User: Which surface of the target, a helix-turn-helix transcriptional regulator, does this 94-residue minibinder cover?

Target: MSVDDAVTDEESAGTRRQLVALDRTVAEQADQHAITLESLLAILRSQRLDDRAARMLAIDTATTALVGLRMATDRQRRSMLEPVVGAFARLRSDLRPLERFSELDVQFVEPPATGRALPGEVAHAARAIVRSAVLAVVDAGEARRVRIQWDCDGWNLLVGIRDDGNGELTPHDDSLRPIAERVSALNGVLTVSATPGWGSSLEIRLPLDPPVEPEPLAESVRLTTREREVLHLVASGARNQTIADELGISANTVKFHVSNLLRKTEATTRAELAALAAAR

Starting binder: SFKQFEFTIPLKEILDVIKLLKKQFKGSKMEVYLKKGAALIEITTKDGDKYAFPFTLTDVPDDFSPSDIDLSDLGFPEPIDPSDDYAYYQQDLN

Structure prediction before any mutation:
């Protein structure tokens, strides 16, 4: 059947492109590791470097490579969904050294057992914010207690941090700058309040669905004619069945094209795909 | 920032004050902080306005502990981590 042969040929071509892209990524990683290892060998075998200089340069080379590896792993972790219970448990673990080596009593108000899973980026930011806030309370030296509370209103992670100090943290305090920057980066809201003699309160709202800024499609992104037709209809808000009817194809075929569009544009959701199309 | 009011009242009147404020701020969140000789009531309205009502308490017995105050008749859950010198309560008001 020539029609079946054409469809099989198209699927085989798509699979070959995916395999080539994966093979290139693996080859690039292997090349980076090989360059690092070759550099280390060159340093260690050099006739021009004494032993101290060789050791220092080898340490610097290995450290740089390790930092790069850890940064890539951290990026992957931030893109995953994280259950609220697990995120809160990691926060407790993060703060254990501060509790151990300070006179500060860190009180945790357990989040609801049920709740929306947190995007990894939000969970990571929330933990960093709380660490920074507790450190600021420790550095101020006036509080004996800090209360940490997480809650969710369905659209936001709500983080409350209250100390029992003198109420000296103000919205313009330099110690809050890293917190404000992280909150702003996630389009959140930071509210700082204090009652003299009754401590300071930080209230933070982090959207669980941060807006995705539209990124222009890269010039190298090649879309087929069918993919462009599907993208246009997605941008107009059409559902898959409507797209199928308009283009005279099955809904399963539309799902296939949307999946390919997500992959090619590196979009993770249909809404993000529509936003990319509108940004043109 | 909070809109603040300052008061001095006898300890025995704090429950009546809490009751009054609950009626005035229906639909708000109420937080109650108790120390020996002082109290703070904070109100956050649905619109986001915040009020702070700090109290200096008089006629406080020498052996009084803030954790001895029972707000359960006013609909508050048990206090969060009370101690001999500190108690905290919170409630979403109906």
């Amino acid at each position: 059947m020539s029609v079946d042969d054409a469809v099989t040929d198209e699927e085989s071509a798509g699979t070959r492109r995916q395999l080539v892209a994966l093979d290139r990524t693996v080859a690039e990683q292997a090349d980076q590791h090989a360059i690092t290892l070759e550099s280390l060998l060159a340093i260690l075998r050099s006739q021009r470097l004494d032993d101290r200089a060789a050791r220092m340069l080898a340490i610097d080379t290995a450290t740089t490579a390790l930092v790069g590896l850890r940064m890539a792993t951290d990026r992957q972790r931030r893109s995953m969904l994280e259950p609220v219970v697990g995120a809160f448990a990691r926060l407790r673990s993060d703060l254990r050294p501060l509790e151990r080596f300070s006179e500060l009593d860190v009180q945790f108000v357990e989040p609801p057992a049920t709740g929306r899973a947190l995007p990894g980026e939000v969970a990571h930011a929330a933990r960093a914010i709380v660490r920074s806030a507790v450190l600021a309370v420790v550095d101020a030296g006036e509080a004996r207690r800090v209360r940490i509370q997480w809650d969710c209103d369905g659209w936001n992670l709500l983080v409350g941090i209250r100390d029992d100090g003198n109420g000296e943290l103000t919205p313009h305090d330099d110690s809050l700058r890293p917190i404000a920057e992280r909150v702003s980066a996630l389009n959140g809201v930071l509210t700082v309040s204090a009652t003299p003699g009754w401590g300071s309160s930080l209230e933070i709202r982090l959207p669980l669905d941060p807006p995705v800024e539209p990124e222009p499609l890269a010039e190298s992104v090649r879309l087929t004619t069918r993919e462009r037709e599907v993208l246009h209809l997605v941008a107009s808000g059409a559902r898959n069945q409507t797209i199928a009817d308009e283009l005279g194809i099955s809904a399963n075929t539309v799902k296939f094209h949307v999946s390919n569009l997500l992959r090619k544009t590196e979009a993770t959701t249909r809404a993000e795909l529509a936003a990319l199309a509108a940004a043109r | 920032s909070f809109k603040q009011f300052e008061f001095t009242i006898p300890l025995k009147e704090i429950l009546d004050v809490i009751k009054l404020l609950k009626k005035q701020f229906k639909g708000s969140k109420m937080e109650v902080y108790l120390k020996k000789g002082a109290a703070l009531i904070e109100i956050t309205t649905k619109d986001g306005d915040k009020y702070a009502f700090p109290f200096t308490l008089t006629d406080v017995p020498d052996d009084f502990s803030p954790s001895d105050i029972d707000l359960s008749d006013l609909g508050f859950p048990e206090p969060i981590d009370p101690s001999d010198d500190y108690a905290y309560y919170q409630q979403d008001l109906n």

Expert: It covers several strands and their adjoining loops, including target Arg147, Arg162, Thr195 and Trp198. Residues numbered above 100 here are the target's, and the rest are the binder's. All structures and outcomes are computed, not measured.

User: What does Ala39Gln/Lys50Tyr do in the first trial?

Expert: It is strongly disfavored by the calculation, with no reliable pose. Ala39 only grazes Trp198, while Lys50 forms a salt bridge with Glu203 that tyrosine cannot make. That loss may matter, but so may the larger residue at 39.

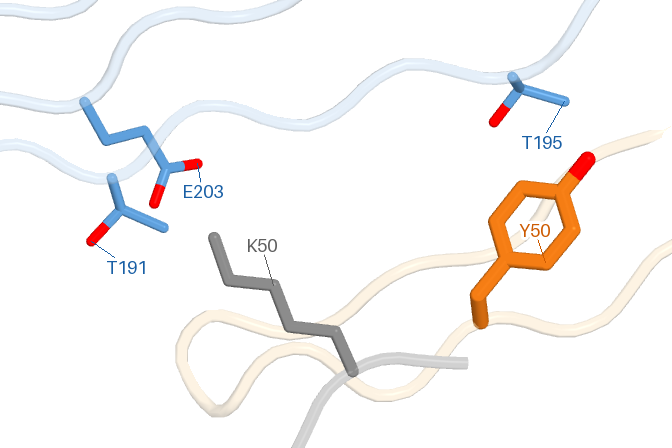
Lys50Tyr overlaid on the earlier pose near Thr191, Thr195 and Glu203, with the old side chain gray, the new one orange and target residues blue. Dashes in these pictures mark polar contacts in a single prediction; the text follows the consensus of the predictions, so the two can differ.

User: And Lys35Ala/Ala39Met?

Expert: This is expected to hurt, and the pose becomes uncertain. Lys35, on strand 2, hydrogen-bonds to the Gly197 backbone and rests against Trp198. Alanine lacks that reach, though Met39 could also be responsible.

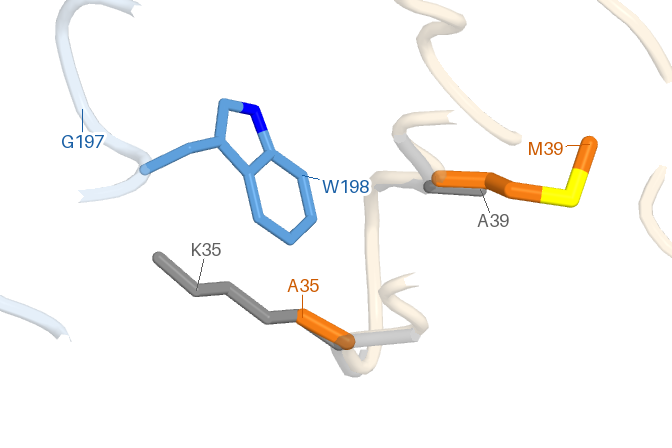
Lys35Ala/Ala39Met overlaid on the earlier pose beside Gly197 and Trp198.

User: What about Gln4Leu/Lys35Arg?

Expert: The calculation strongly favors it, making this the best design so far. Arg35 keeps lysine's contacts, and Leu4, like glutamine, only brushes Thr195 and Pro196. Lys50 gains a hydrogen bond to Ser193 but nears the positive Arg162. These small shifts do not explain so large a gain.

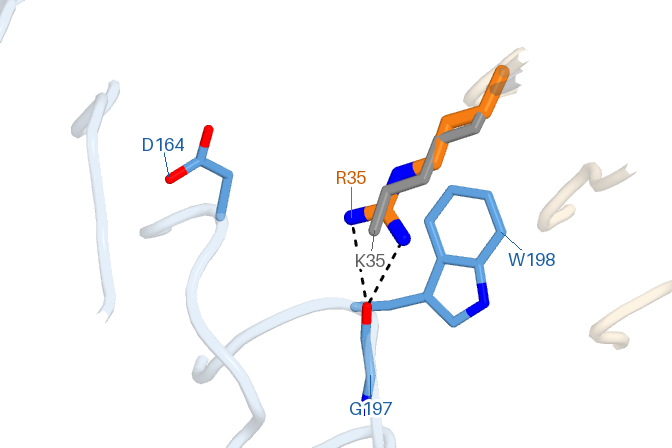
Lys35Arg with Asp164, Gly197 and Trp198.

User: With those carried forward, how does Ala39Leu/Ala52Asp fare?

Expert: It is expected to hurt badly, leaving no dependable pose. The alanines, on strands 3 and 4, lightly touch Trp198 and Thr195 respectively. Added bulk or a partly buried charge may be the problem.

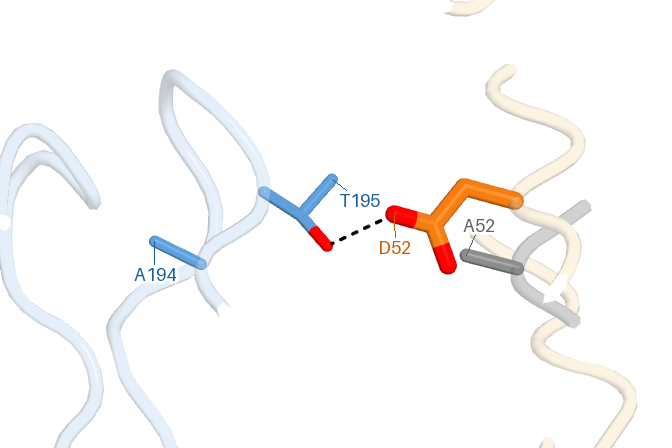
Ala52Asp near Ala194 and Thr195.

User: And Glu31His/Leu40Pro?

Expert: The pair is heavily disfavored, and the binder cannot be placed confidently. Glu31 forms a salt bridge with Arg147, and Leu40 sits against Thr195 and Trp198. Histidine removes the negative charge, and proline tends to disrupt strands, so either could be costly.

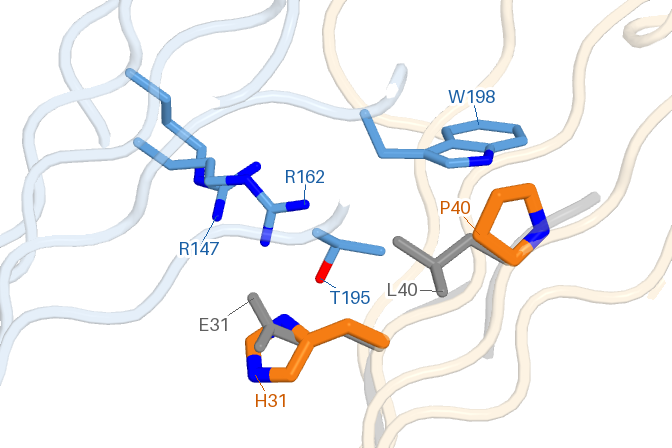
Leu40Pro/Glu31His overlaid on the earlier pose with Arg147, Arg162, Thr195 and Trp198.

User: What comes of Ala38Val/Glu42Tyr/Lys50Val/Tyr88Lys?

Expert: The calculation strongly disfavors it and finds no convincing pose. In the best design so far, Ala38 meets Trp198, Glu42 pairs with Arg162, Lys50 bonds to Ser193 and Tyr88 lies against Arg147. Removing an acid and adding a lysine near arginines plausibly hurts, but no substitution is isolated.

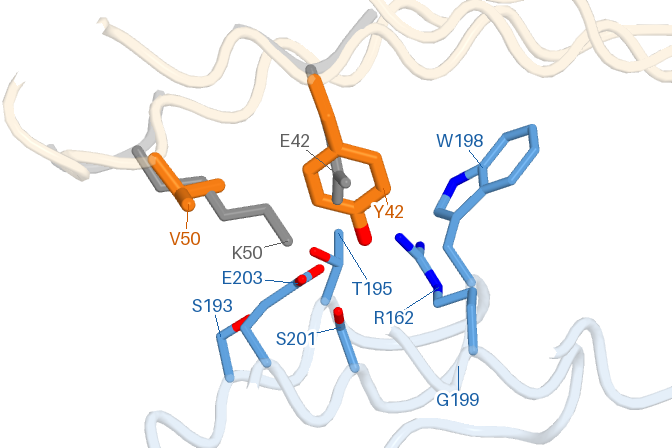
Lys50Val/Glu42Tyr overlaid on the earlier pose with Arg162, Ser193, Thr195, Trp198, Gly199, Ser201 and Glu203.

User: How about Leu40Arg/Glu42Met?

Expert: A large setback is expected, again without a trustworthy pose. Arginine puts charge where leucine packs against Trp198. Methionine gives up Glu42's salt bridge with Arg162 and hydrogen bond to Thr195. Strand 3 thus probably suits this patch less well.

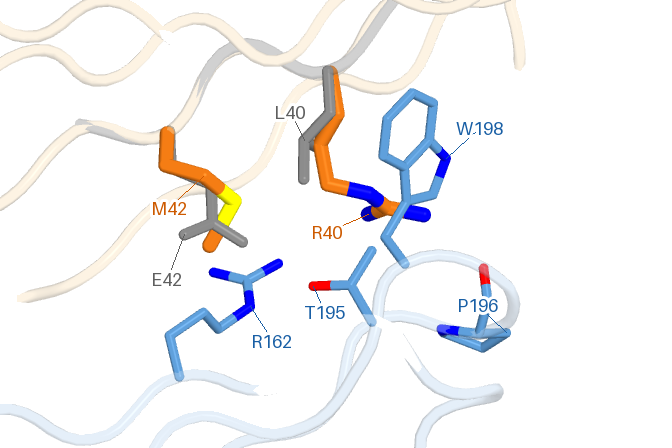
Leu40Arg/Glu42Met overlaid on the earlier pose with Arg162, Thr195, Pro196 and Trp198.

User: And Glu31Gln/Lys50Tyr?

Expert: This is expected to hurt greatly, and no clear pose emerges. Glutamine keeps Glu31's shape without the charge that pairs with Arg147, while tyrosine replaces the lysine bonded to Ser193. Tyr50 also appears in the first trial, so the lost acid cannot take all the blame with certainty.

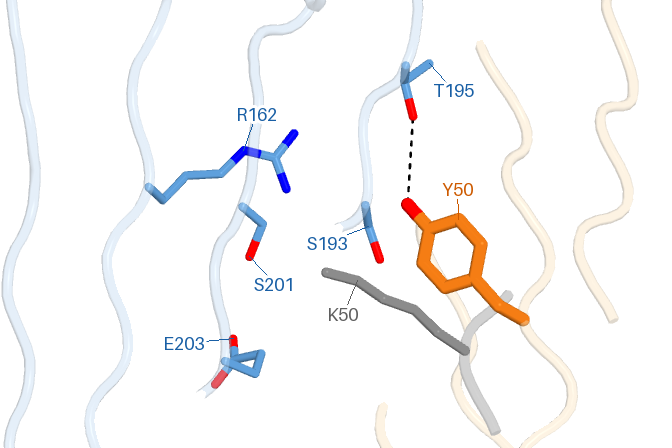
Lys50Tyr with Arg162, Ser193, Thr195, Ser201 and Glu203.

User: What does Ala38Gly/Pro54Val/Asp81Ala/Tyr88Phe do?

Expert: It is favored by the calculation and becomes the best design so far. Loop residue Ala81 still touches Gln107, dropping aspartate's hydrogen bond but also its likely repulsion with Asp105. Phe88 stays against Arg147 without tyrosine's hydrogen bond. Gly38 and Val54 only skim Trp198, and Lys50 leaves Arg162 and Ser193. Relief of like charges may outweigh the lost bonds, though the credit cannot be divided.

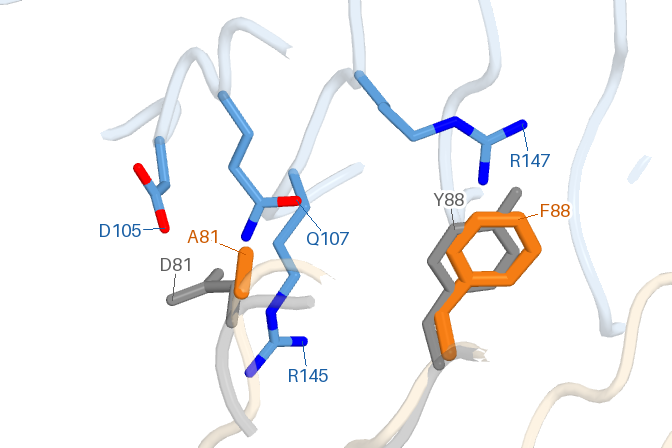
Asp81Ala/Tyr88Phe with Asp105, Gln107, Arg145 and Arg147.

User: Building on that, what about Gln24Glu/Leu34Phe?

Expert: It is expected to help, and both substitutions are kept. Neither position, on helix 1 and strand 2, steadily contacts the target before or after. Leu4 now settles against Pro196, but Lys50 loses its Glu203 salt bridge and nears Arg162, while Glu31 approaches Glu203. The contacts leave the gain unexplained, so it may be indirect.

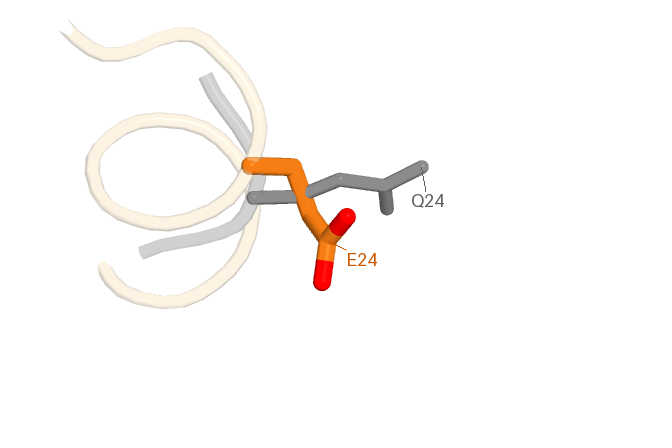
Gln24Glu, with no target residue close enough to draw.

User: And Leu11Phe/Arg35Lys/Phe88Tyr/Gln90Glu?

Expert: The calculation disfavors this set. Position 11 stays off the interface, Lys35 keeps arginine's contacts, and Glu90 bonds to Gln149 as glutamine does. Tyr88 regains its Arg147 hydrogen bond and Lys50 its salt bridge, but Leu4 loses its packing against Pro196. Extra polar contacts evidently guarantee nothing.

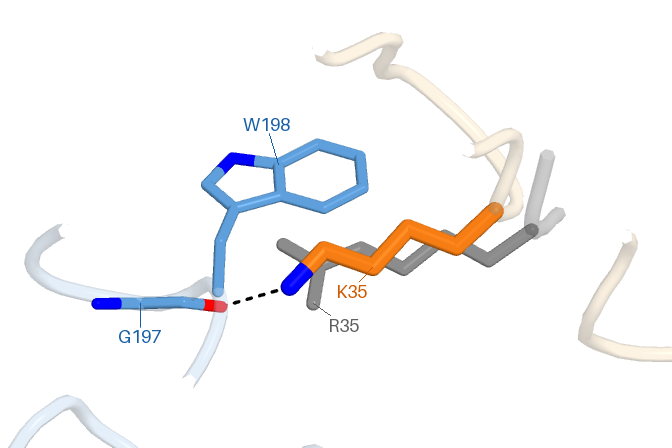
Arg35Lys beside Gly197 and Trp198.

User: How does Phe2Lys/Ala81Asp fare?

Expert: It is expected to hurt. Lys2 hydrogen-bonds to Ser193 and Thr195, where phenylalanine makes only faint contact. Asp81 regains its Gln107 bond but again sits near Asp105, and Leu4's packing against Pro196 is lost. Either drawback might offset the added bonds.

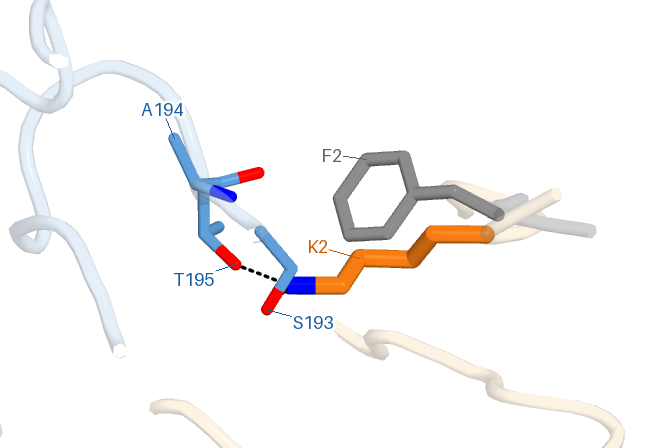
Phe2Lys with Ser193, Ala194 and Thr195.

User: What about Lys29Leu/Ala52Tyr?

Expert: This is strongly disfavored by the calculation. Position 29 has no lasting target contact either way. Tyr52 reaches Ser193 with a hydrogen bond, but Tyr33 loses its bond to Arg162 and packs against Arg147, and Leu4 loosens from Pro196. A large ring replacing alanine may disturb the neighboring contacts.

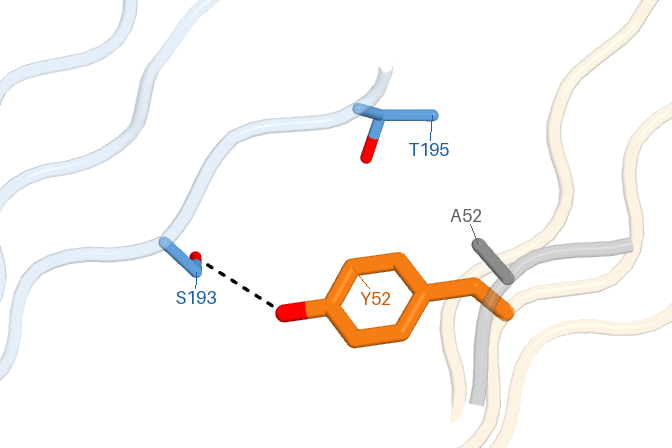
Ala52Tyr with Ser193 and Thr195.

User: And Leu40Asn/Ala81Asp?

Expert: It is expected to hurt severely, with no credible pose. Asparagine replaces the nonpolar contact with Thr195 and Trp198, and aspartate returns beside Asp105. Since other designs hold a pose with Asp81, Asn40 is the likelier cause.

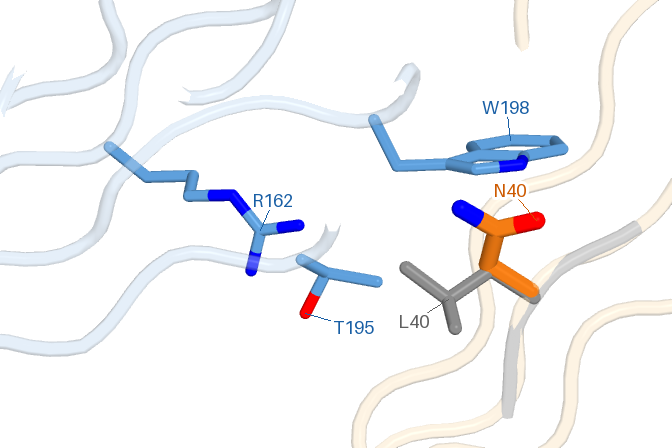
Leu40Asn overlaid on the earlier pose with Arg162, Thr195 and Trp198.

User: Which design is best overall, and what does this target want?

Expert: The best carries Gln4Leu/Gln24Glu/Leu34Phe/Lys35Arg/Ala38Gly/Pro54Val/Asp81Ala/Tyr88Phe. It is strongly favored over the start and has a confident predicted interface.

Final binder: SFKLFEFTIPLKEILDVIKLLKKEFKGSKMEVYFRKGGALIEITTKDGDKYAFVFTLTDVPDDFSPSDIDLSDLGFPEPIAPSDDYAFYQQDLN

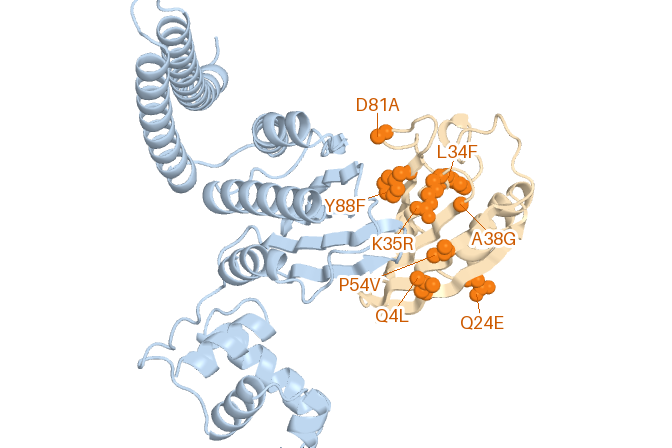
The final complex, with the target pale blue, the binder pale orange and side chains that differ from the start as orange spheres.

The predictions favor covering Trp198 with Tyr33, Leu40, Val54 and a long basic residue at 35, here arginine, that also bonds to the Gly197 backbone. They favor acids facing the target's arginines: Glu31 at Arg147, Glu42 at Arg162, and Asp85 at Arg144 and Arg145. Aromatic Tyr86 and Phe88 lie against Arg145 and Arg147, while nonpolar Leu4, Ile80 and Ala81 meet Pro196, Val109 and Gln107.

Designs are disfavored when they replace Leu40 with proline or a polar residue, remove the acid at 31 or 42, replace Lys50, enlarge Ala39 or Ala52, or restore an acid near Asp105. Because every trial combines substitutions, these preferences are inferences, and some contacts, including those of Tyr33 and Asp85, are never tested directly.